User: The target is a RusA family crossover junction endodeoxyribonuclease from Actinomycetes.

Target sequence: MASVSALPKSITVWVPGRPETQGSTRCFTPQGSRKPVIVHDNRRLEAWRTAVTFVVKHAAHKVRWDTPLDEPVEVVAEFYLQPPKRPRFELPAVKPDLDKLQRAIGDALGNGILKDDSRIVHWDVWKRYGTEPGVKLTLTRLTQKGANE

Starting binder: NRKKIKKKIEKLFEELEKFEKKVDKLIKEGDEEEVEEAQKEAKKFHKKMRKKFVKLIEESDDELRKYVKKKMDIFQDKLEDIEDKIDDFLESQ

Co-folded model of the target and the binder:
């Protein structure tokens, strides 16, 4: 029996862990080397991005999406940070910067989920306090069959 | 320590191979309830392996990290193939 039902247009995942920011490229000449090397600082950032890609790729596989997607997509990202003991505000108007958290997600999705992160045509992002750190991601495919367009 | 991380990865692949053989046997026997339990086990396996590989990446320098990420991709592909076998069997019942 062939199924012609549409694949889900959206997947929603929770990626646990401390959200990391994607920062500046740094250039060093390591001791004993004659060549400078360009490194993105932070093993934590690399681990975070890898966790995001791993979770999203698995969710896409379970709904039978054919990745990498080569179509317009929307990303909704809700970052959850652990609050300090005495938060100044109900919302985390503190580091880490939301745009840098967003950049790390875009880079992770561009690594095998999307053909390129330029396929993201809409972002909806929030930074909130929560009891567990992580990000709730919803990735939505925006290709629609037009009747006469 | 490069050798230590490589040995940890080898053990993870050995666990995956054992899981695959178990799944293949259960499907051959046609035991729907045991295959349903294997489906739940695969979800737990996925979470466990994500945690282990993420930790290994945190412990790796740049050169070793590339190796670990490559192995993680291979591992994920193999686990997804196993999950497909499970899902296909259950959908056919």
């Amino acid at each position: 029996m062939a199924s012609v039902s549409a694949l889900p247009k959206s997947i929603t995942v929770w990626v646990p862990g401390r959200p990391e920011t994607q920062g500046s490229t740094r250039c060093f000449t390591p001791q004993g080397s004659r060549k400078p090397v360009i490194v993105h600082d932070n093993r934590r950032l690399e681990a975070w991005r890898t966790a995001v890609t791993f979770v999203v790729k698995h969710a896409a596989h379970k709904v039978r999406w054919d990745t990498p997607l080569d179509e317009p997509v929307e990303v909704v990202a809700e970052f959850y940070l652990q609050p300090p003991k005495r938060p100044r505000f109900e919302l985390p108007a503190v580091k880490p910067d939301l745009d840098k958290l967003q950049r790390a997600i875009g880079d992770a999705l561009g690594n095998g989920i999307l053909k390129d992160d330029s396929r993201i045509v809409h972002w909806d992002v929030w930074k909130r306090y929560g009891t567990e750190p992580g990000v709730k991601l919803t990735l939505t495919r925006l290709t629609q069959k037009g009747a006469n367009e | 320590n490069r050798k230590k991380i490589k040995k940890k990865i080898e053990k993870l692949f050995e666990e995956l191979e054992k899981f695959e053989k178990k799944v293949d046997k259960l499907i051959k026997e046609g035991d729907e309830e045991e295959v349903e339990e294997a489906q739940k086990e695969a979800k737990k396996f996925h979470k466990k392996m994500r945690k282990k590989f993420v930790k290994l990446i945190e412990e790796s320098d740049d050169e070793l990290r590339k190796y670990v990420k490559k192995k993680m991709d291979i591992f994920q592909d193999k686990l997804e193939d196993i999950e497909d076998k499970i899902d296909d069997f259950l959908e056919s019942q």

All structures and binding changes here are computational predictions, not laboratory measurements. What does S60A do to the binder?

Model: S60A leaves predicted binding about the same. The backbone of S60, in a binder loop, hydrogen-bonds to target R43, while alanine makes no lasting contact. That bond seems dispensable, and the starting sequence remains the working design.

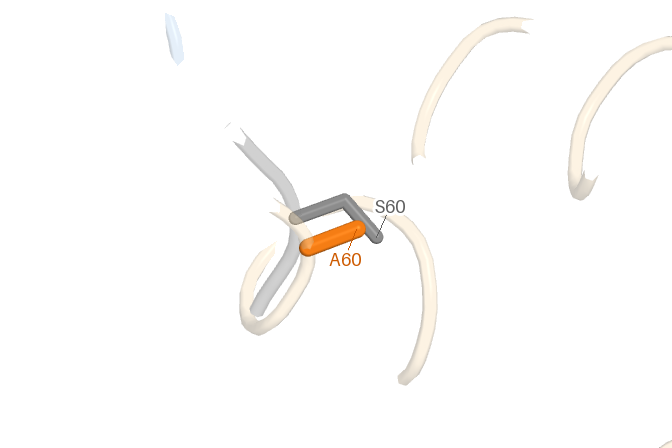
S60A, with no target residue near enough to draw; close-ups show old side chains in gray, new ones in orange and target residues in blue. Throughout, dashed lines are the polar contacts of just the one model drawn; some don't hold up in repeat predictions, and the text doesn't count them.

User: What about K43E with V54T?

Model: The calculation favors this pair, which becomes the working design. In the binder's second helix, K43 has no steady target contact, whereas E43 grazes target H58 and K62. T54 rests on target A51 as valine does, and binder R50 now reaches A51 too. A negative charge near target K62 may help, but neither substitution is tried alone, so the credit stays unassigned.

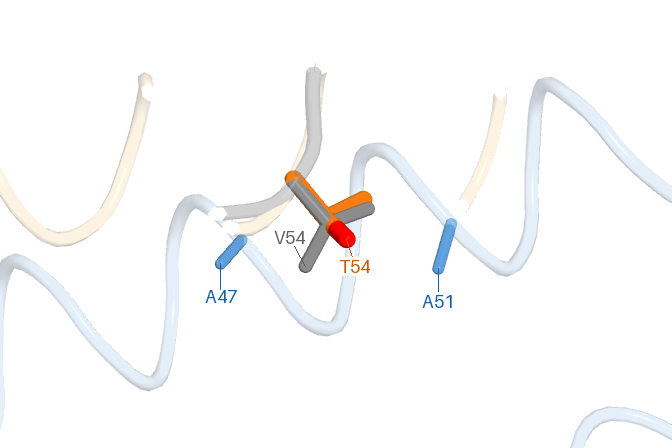
V54T beside target A47 and A51.

User: And S60E with K69L?

Model: Together they are predicted to bind more weakly, so both are dropped. Binder E60 only brushes target R43, losing the backbone hydrogen bond. In the third helix, L69 gives up a salt bridge with target E46 and leans on target T50. Binder E58 also shifts from target A47 to R44, and binder E80 loses its salt bridge with target K57. Any of these changes could contribute.

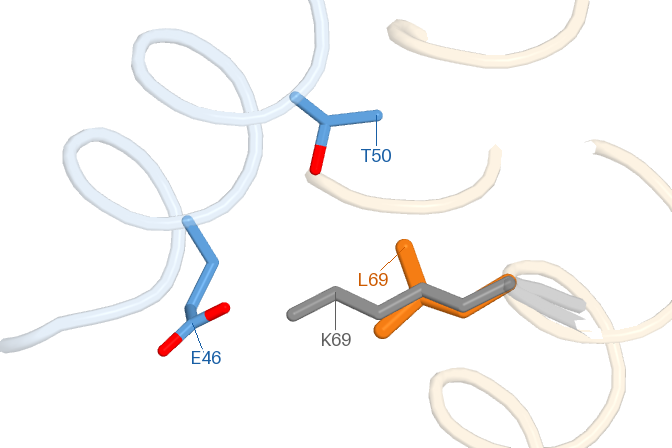
K69L with target E46 and T50.

User: How does E58L fare?

Model: The calculation is indifferent to it. Binder E58 lies against target A47, and leucine extends that contact to R43 and R44. Touching more of the target brings no evident gain here, so glutamate stays.

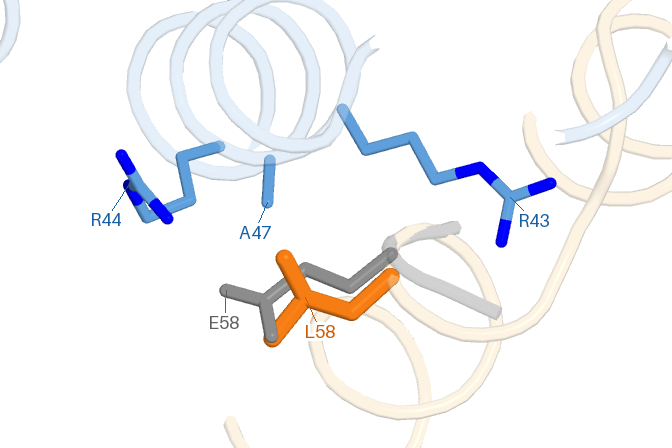
E58L with target R43, R44 and A47.

User: What happens with K69I?

Model: Predicted binding is essentially unchanged, and the working design keeps lysine. Isoleucine loses the salt bridge with target E46 and only skims E46 and T50, while binder R65 settles against target R43. Losing this bridge therefore seems insufficient to explain the S60E and K69L round.

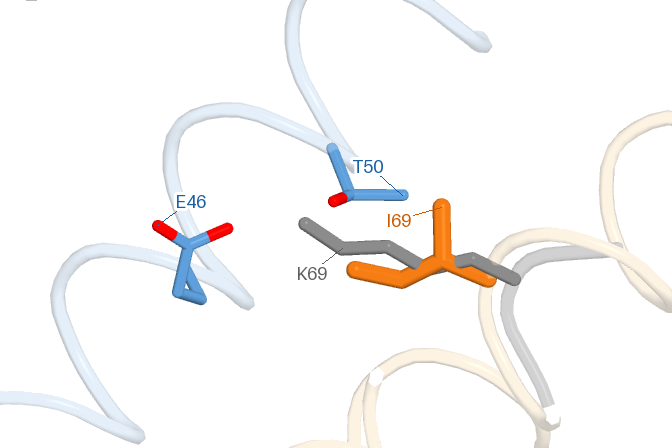
K69I near target E46 and T50.

User: What does R50Y do?

Model: It is disfavored by the calculation, so arginine stays. Binder R50, in the second helix, lies across target P16, A51 and F54. Tyrosine keeps all three, adds V55 and hydrogen-bonds to the P16 backbone. Binder H46 also gains a hydrogen bond to target H58, and binder M49 meets target F54. These added contacts do not explain the decline.

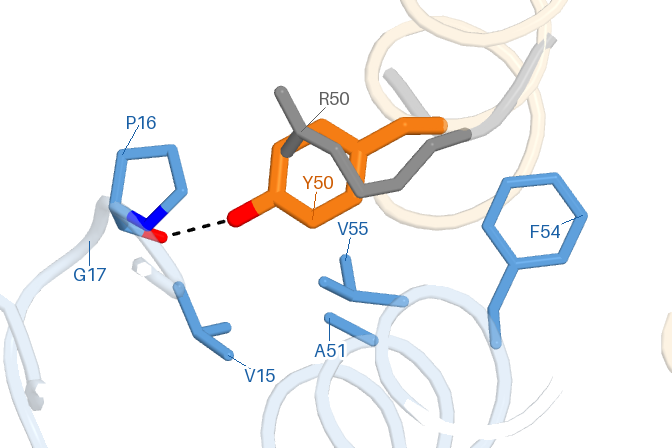
R50Y among target P16, A51, F54 and V55.

User: And E83R?

Model: This variant is predicted to bind far more weakly and is set aside. Binder E83, in the third helix, sits against target H58 and hydrogen-bonds to it. With arginine, the binder's placement is too uncertain to read contacts. Plausibly, a long positive side chain suits the neighborhood of target H58, H61 and K62 poorly.

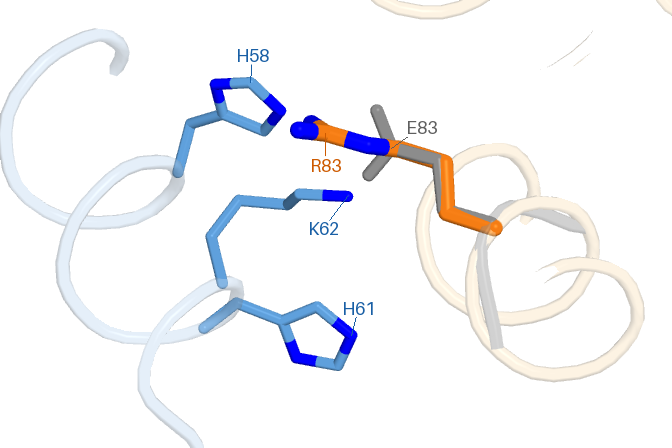
E83R laid onto the working design's pose, with target H58, H61 and K62.

User: What about E58W?

Model: The calculation strongly disfavors it, and glutamate is retained. Tryptophan lies against target R43 and R44 but loses A47. Leucine reaches both arginines while keeping A47 and is tolerated, so the bulky ring may fit poorly where the binder's helix approaches A47.

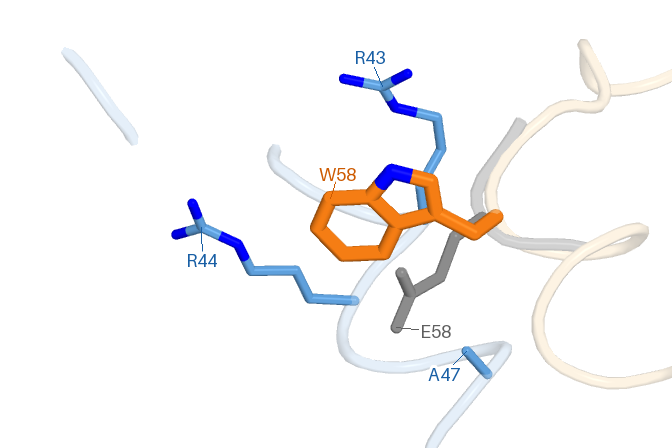
E58W with target R43, R44 and A47.

User: How do S60Y and D61Y fare together?

Model: Much weaker binding is predicted, and neither is kept. In the working design's loop, S60 makes its backbone hydrogen bond to target R43, and D61 grazes the same residue. The variant yields no reliable binding arrangement. Two large rings might crowd or reshape the loop, though their effects cannot be separated.

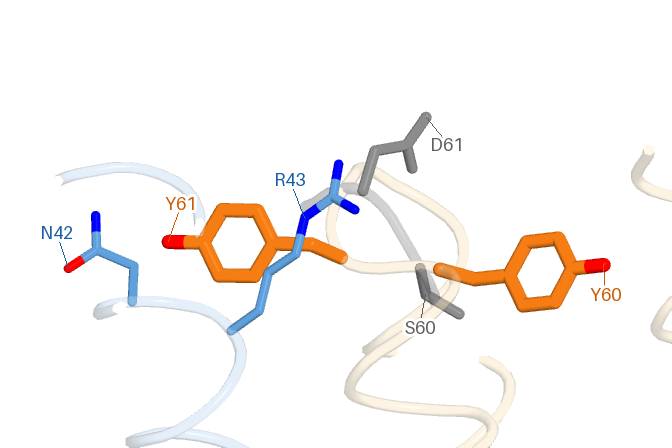
S60Y and D61Y near target N42 and R43.

User: And R50K with E80D?

Model: The pair is disfavored by the calculation and goes no further. Binder K50 keeps target F54 and picks up V55, but loses P16 and A51. In the third helix, the shorter D80 still touches target H61 but loses the salt bridge with target K57. Both side chains have less reach, and either could be responsible.

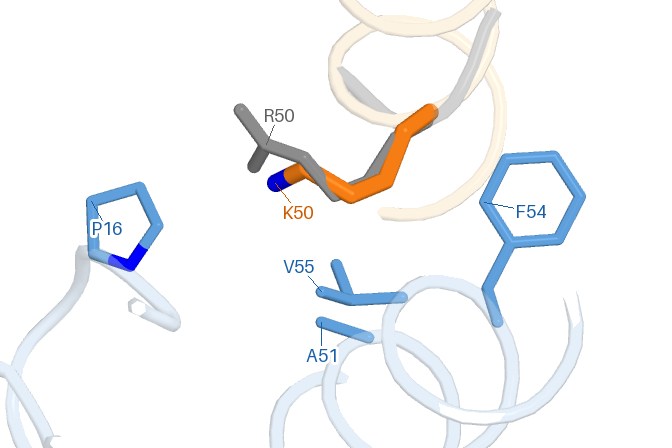
R50K with target P16, A51, F54 and V55.

User: What does E80F do?

Model: E80F is predicted to bind more tightly and joins the working design. Glutamate pairs with target K57 and touches H61, whereas phenylalanine nestles against K57, H58 and H61. Binder D77 also loses its salt bridge with K57, and binder Q76 its contact there. An aromatic ring against two histidines and the lysine's hydrocarbon stem apparently outweighs those losses.

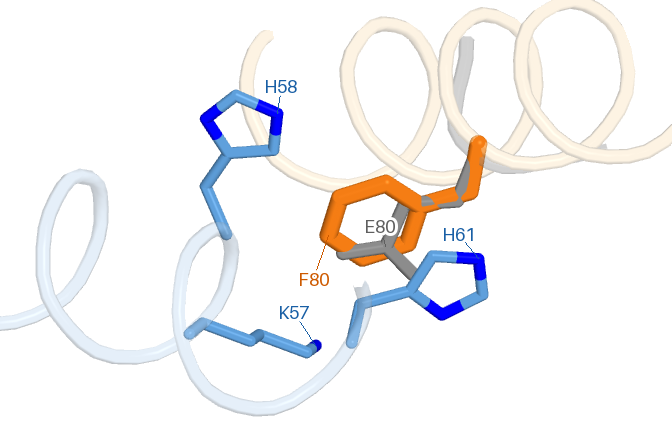
E80F against target K57, H58 and H61.

User: What about S60A with D61S?

Model: The prediction hardly moves, so neither is adopted. The binder loop loses both its backbone hydrogen bond and its glancing contact with target R43. As with S60A alone, small side chains seem acceptable here even without touching the target.

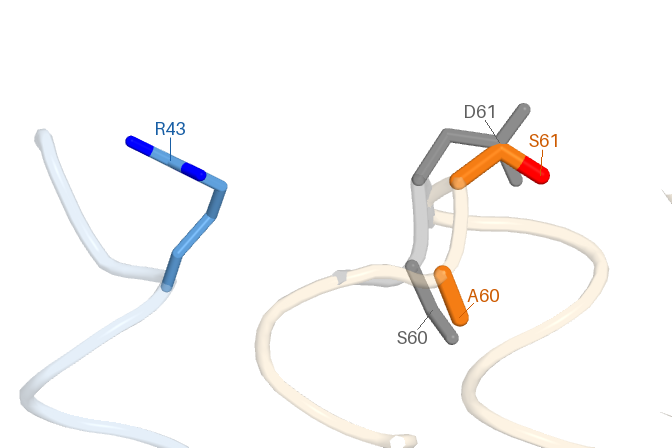
S60A and D61S near target R43.

User: And H46F with Q76L?

Model: The calculation finds little difference, and the working design stands. Binder F46 keeps target F54 and H58 and adds V55, but cannot make histidine's hydrogen bond to H58. Binder L76 stays on target F54 without glutamine's hydrogen bond to its backbone. Elsewhere, binder F53, T54 and D73 gain contacts with target F54, T50 and K57 respectively, while binder R50 loses target A51. New contacts may roughly offset the lost ones.

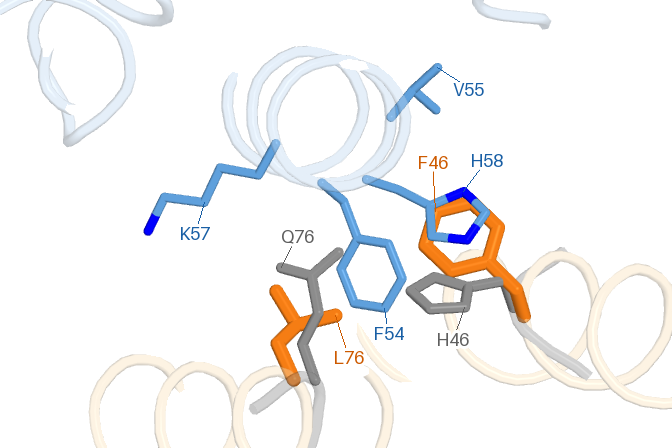
H46F and Q76L with target F54, V55, K57 and H58.

User: How does I57V fare?

Model: It is neutral in the calculation, so isoleucine stays. Binder I57, in the second helix, covers target E46, A47 and T50, and the smaller valine loses T50. Binder T54 picks up that contact, while binder E58 and the E59 backbone engage target R43, perhaps compensating.

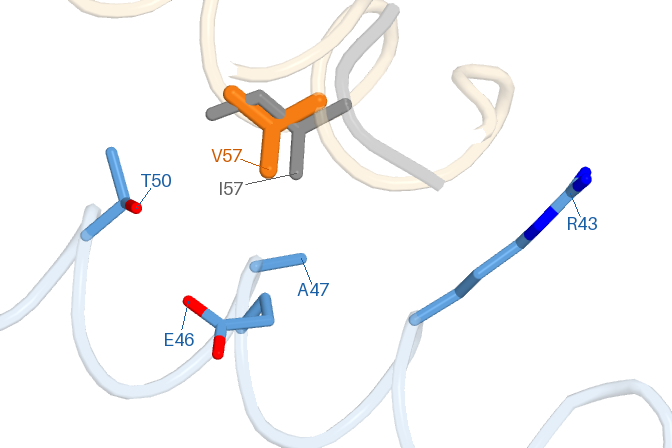
I57V with target R43, E46, A47 and T50.

User: What happens with D61E and E83K?

Model: Binding is predicted to weaken, and both are discarded. Binder E61 forms a salt bridge with target R43, while binder S60 loses its hydrogen bond there. Binder K83 still hydrogen-bonds to target H58 but no longer lies against it. Target K62 switches its salt bridge from binder D87 to E43, and binder D77 pairs with target K57 again. Given E83R, the positive charge at 83 is the likelier cause, though this round does not isolate it.

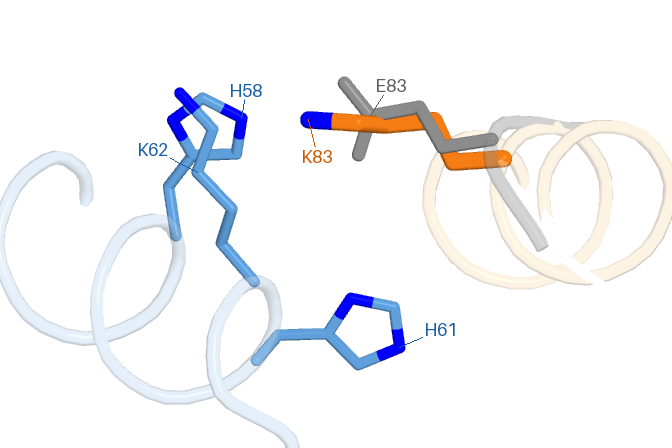
E83K with target H58, H61 and K62.

User: Which design is best overall, and what does this target want?

Model: The best carries K43E, V54T and E80F, and is predicted to bind far more tightly than the start.

Final binder: NRKKIKKKIEKLFEELEKFEKKVDKLIKEGDEEEVEEAQKEAEKFHKKMRKKFTKLIEESDDELRKYVKKKMDIFQDKLFDIEDKIDDFLESQ

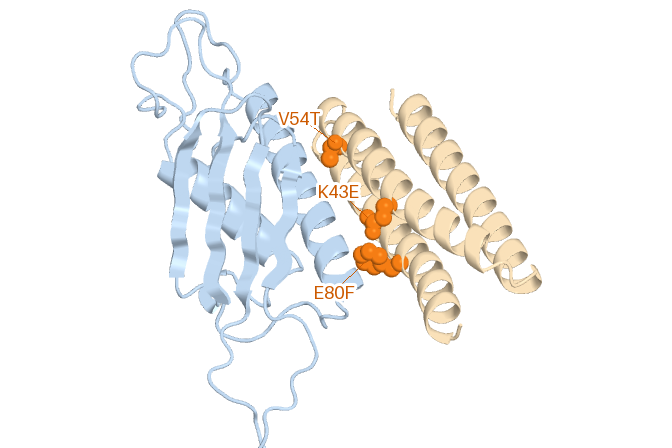
The final complex, with the target in pale blue, the binder in pale orange and the substituted side chains as orange spheres.

The predictions favor the binder's second and third helices lying along the target's helical face from R43 to K62. The clearest preferences are an aromatic ring at binder 80 against target K57, H58 and H61, glutamate at binder 83 beside target H58, and arginine at binder 50 across target P16, A51 and F54. Binder E43 and T54 are favored as a pair.

Binder H46, I57, M72 and Q76 supply packing along target E46 to H58, where the hydrophobic replacements tried at 46, 57 and 76 are tolerated. Binder D84, D87, D88 and E91 meet target H61, K62 and R64, which suggests keeping that stretch acidic, although it is untested. The salt bridge from binder K69 and the loop's contacts with target R43 appear optional.

The predictions argue against a positive charge at binder 83, tyrosine at 50, tryptophan at 58 and paired tyrosines at 60 and 61. Extra contacts alone do not ensure tighter predicted binding.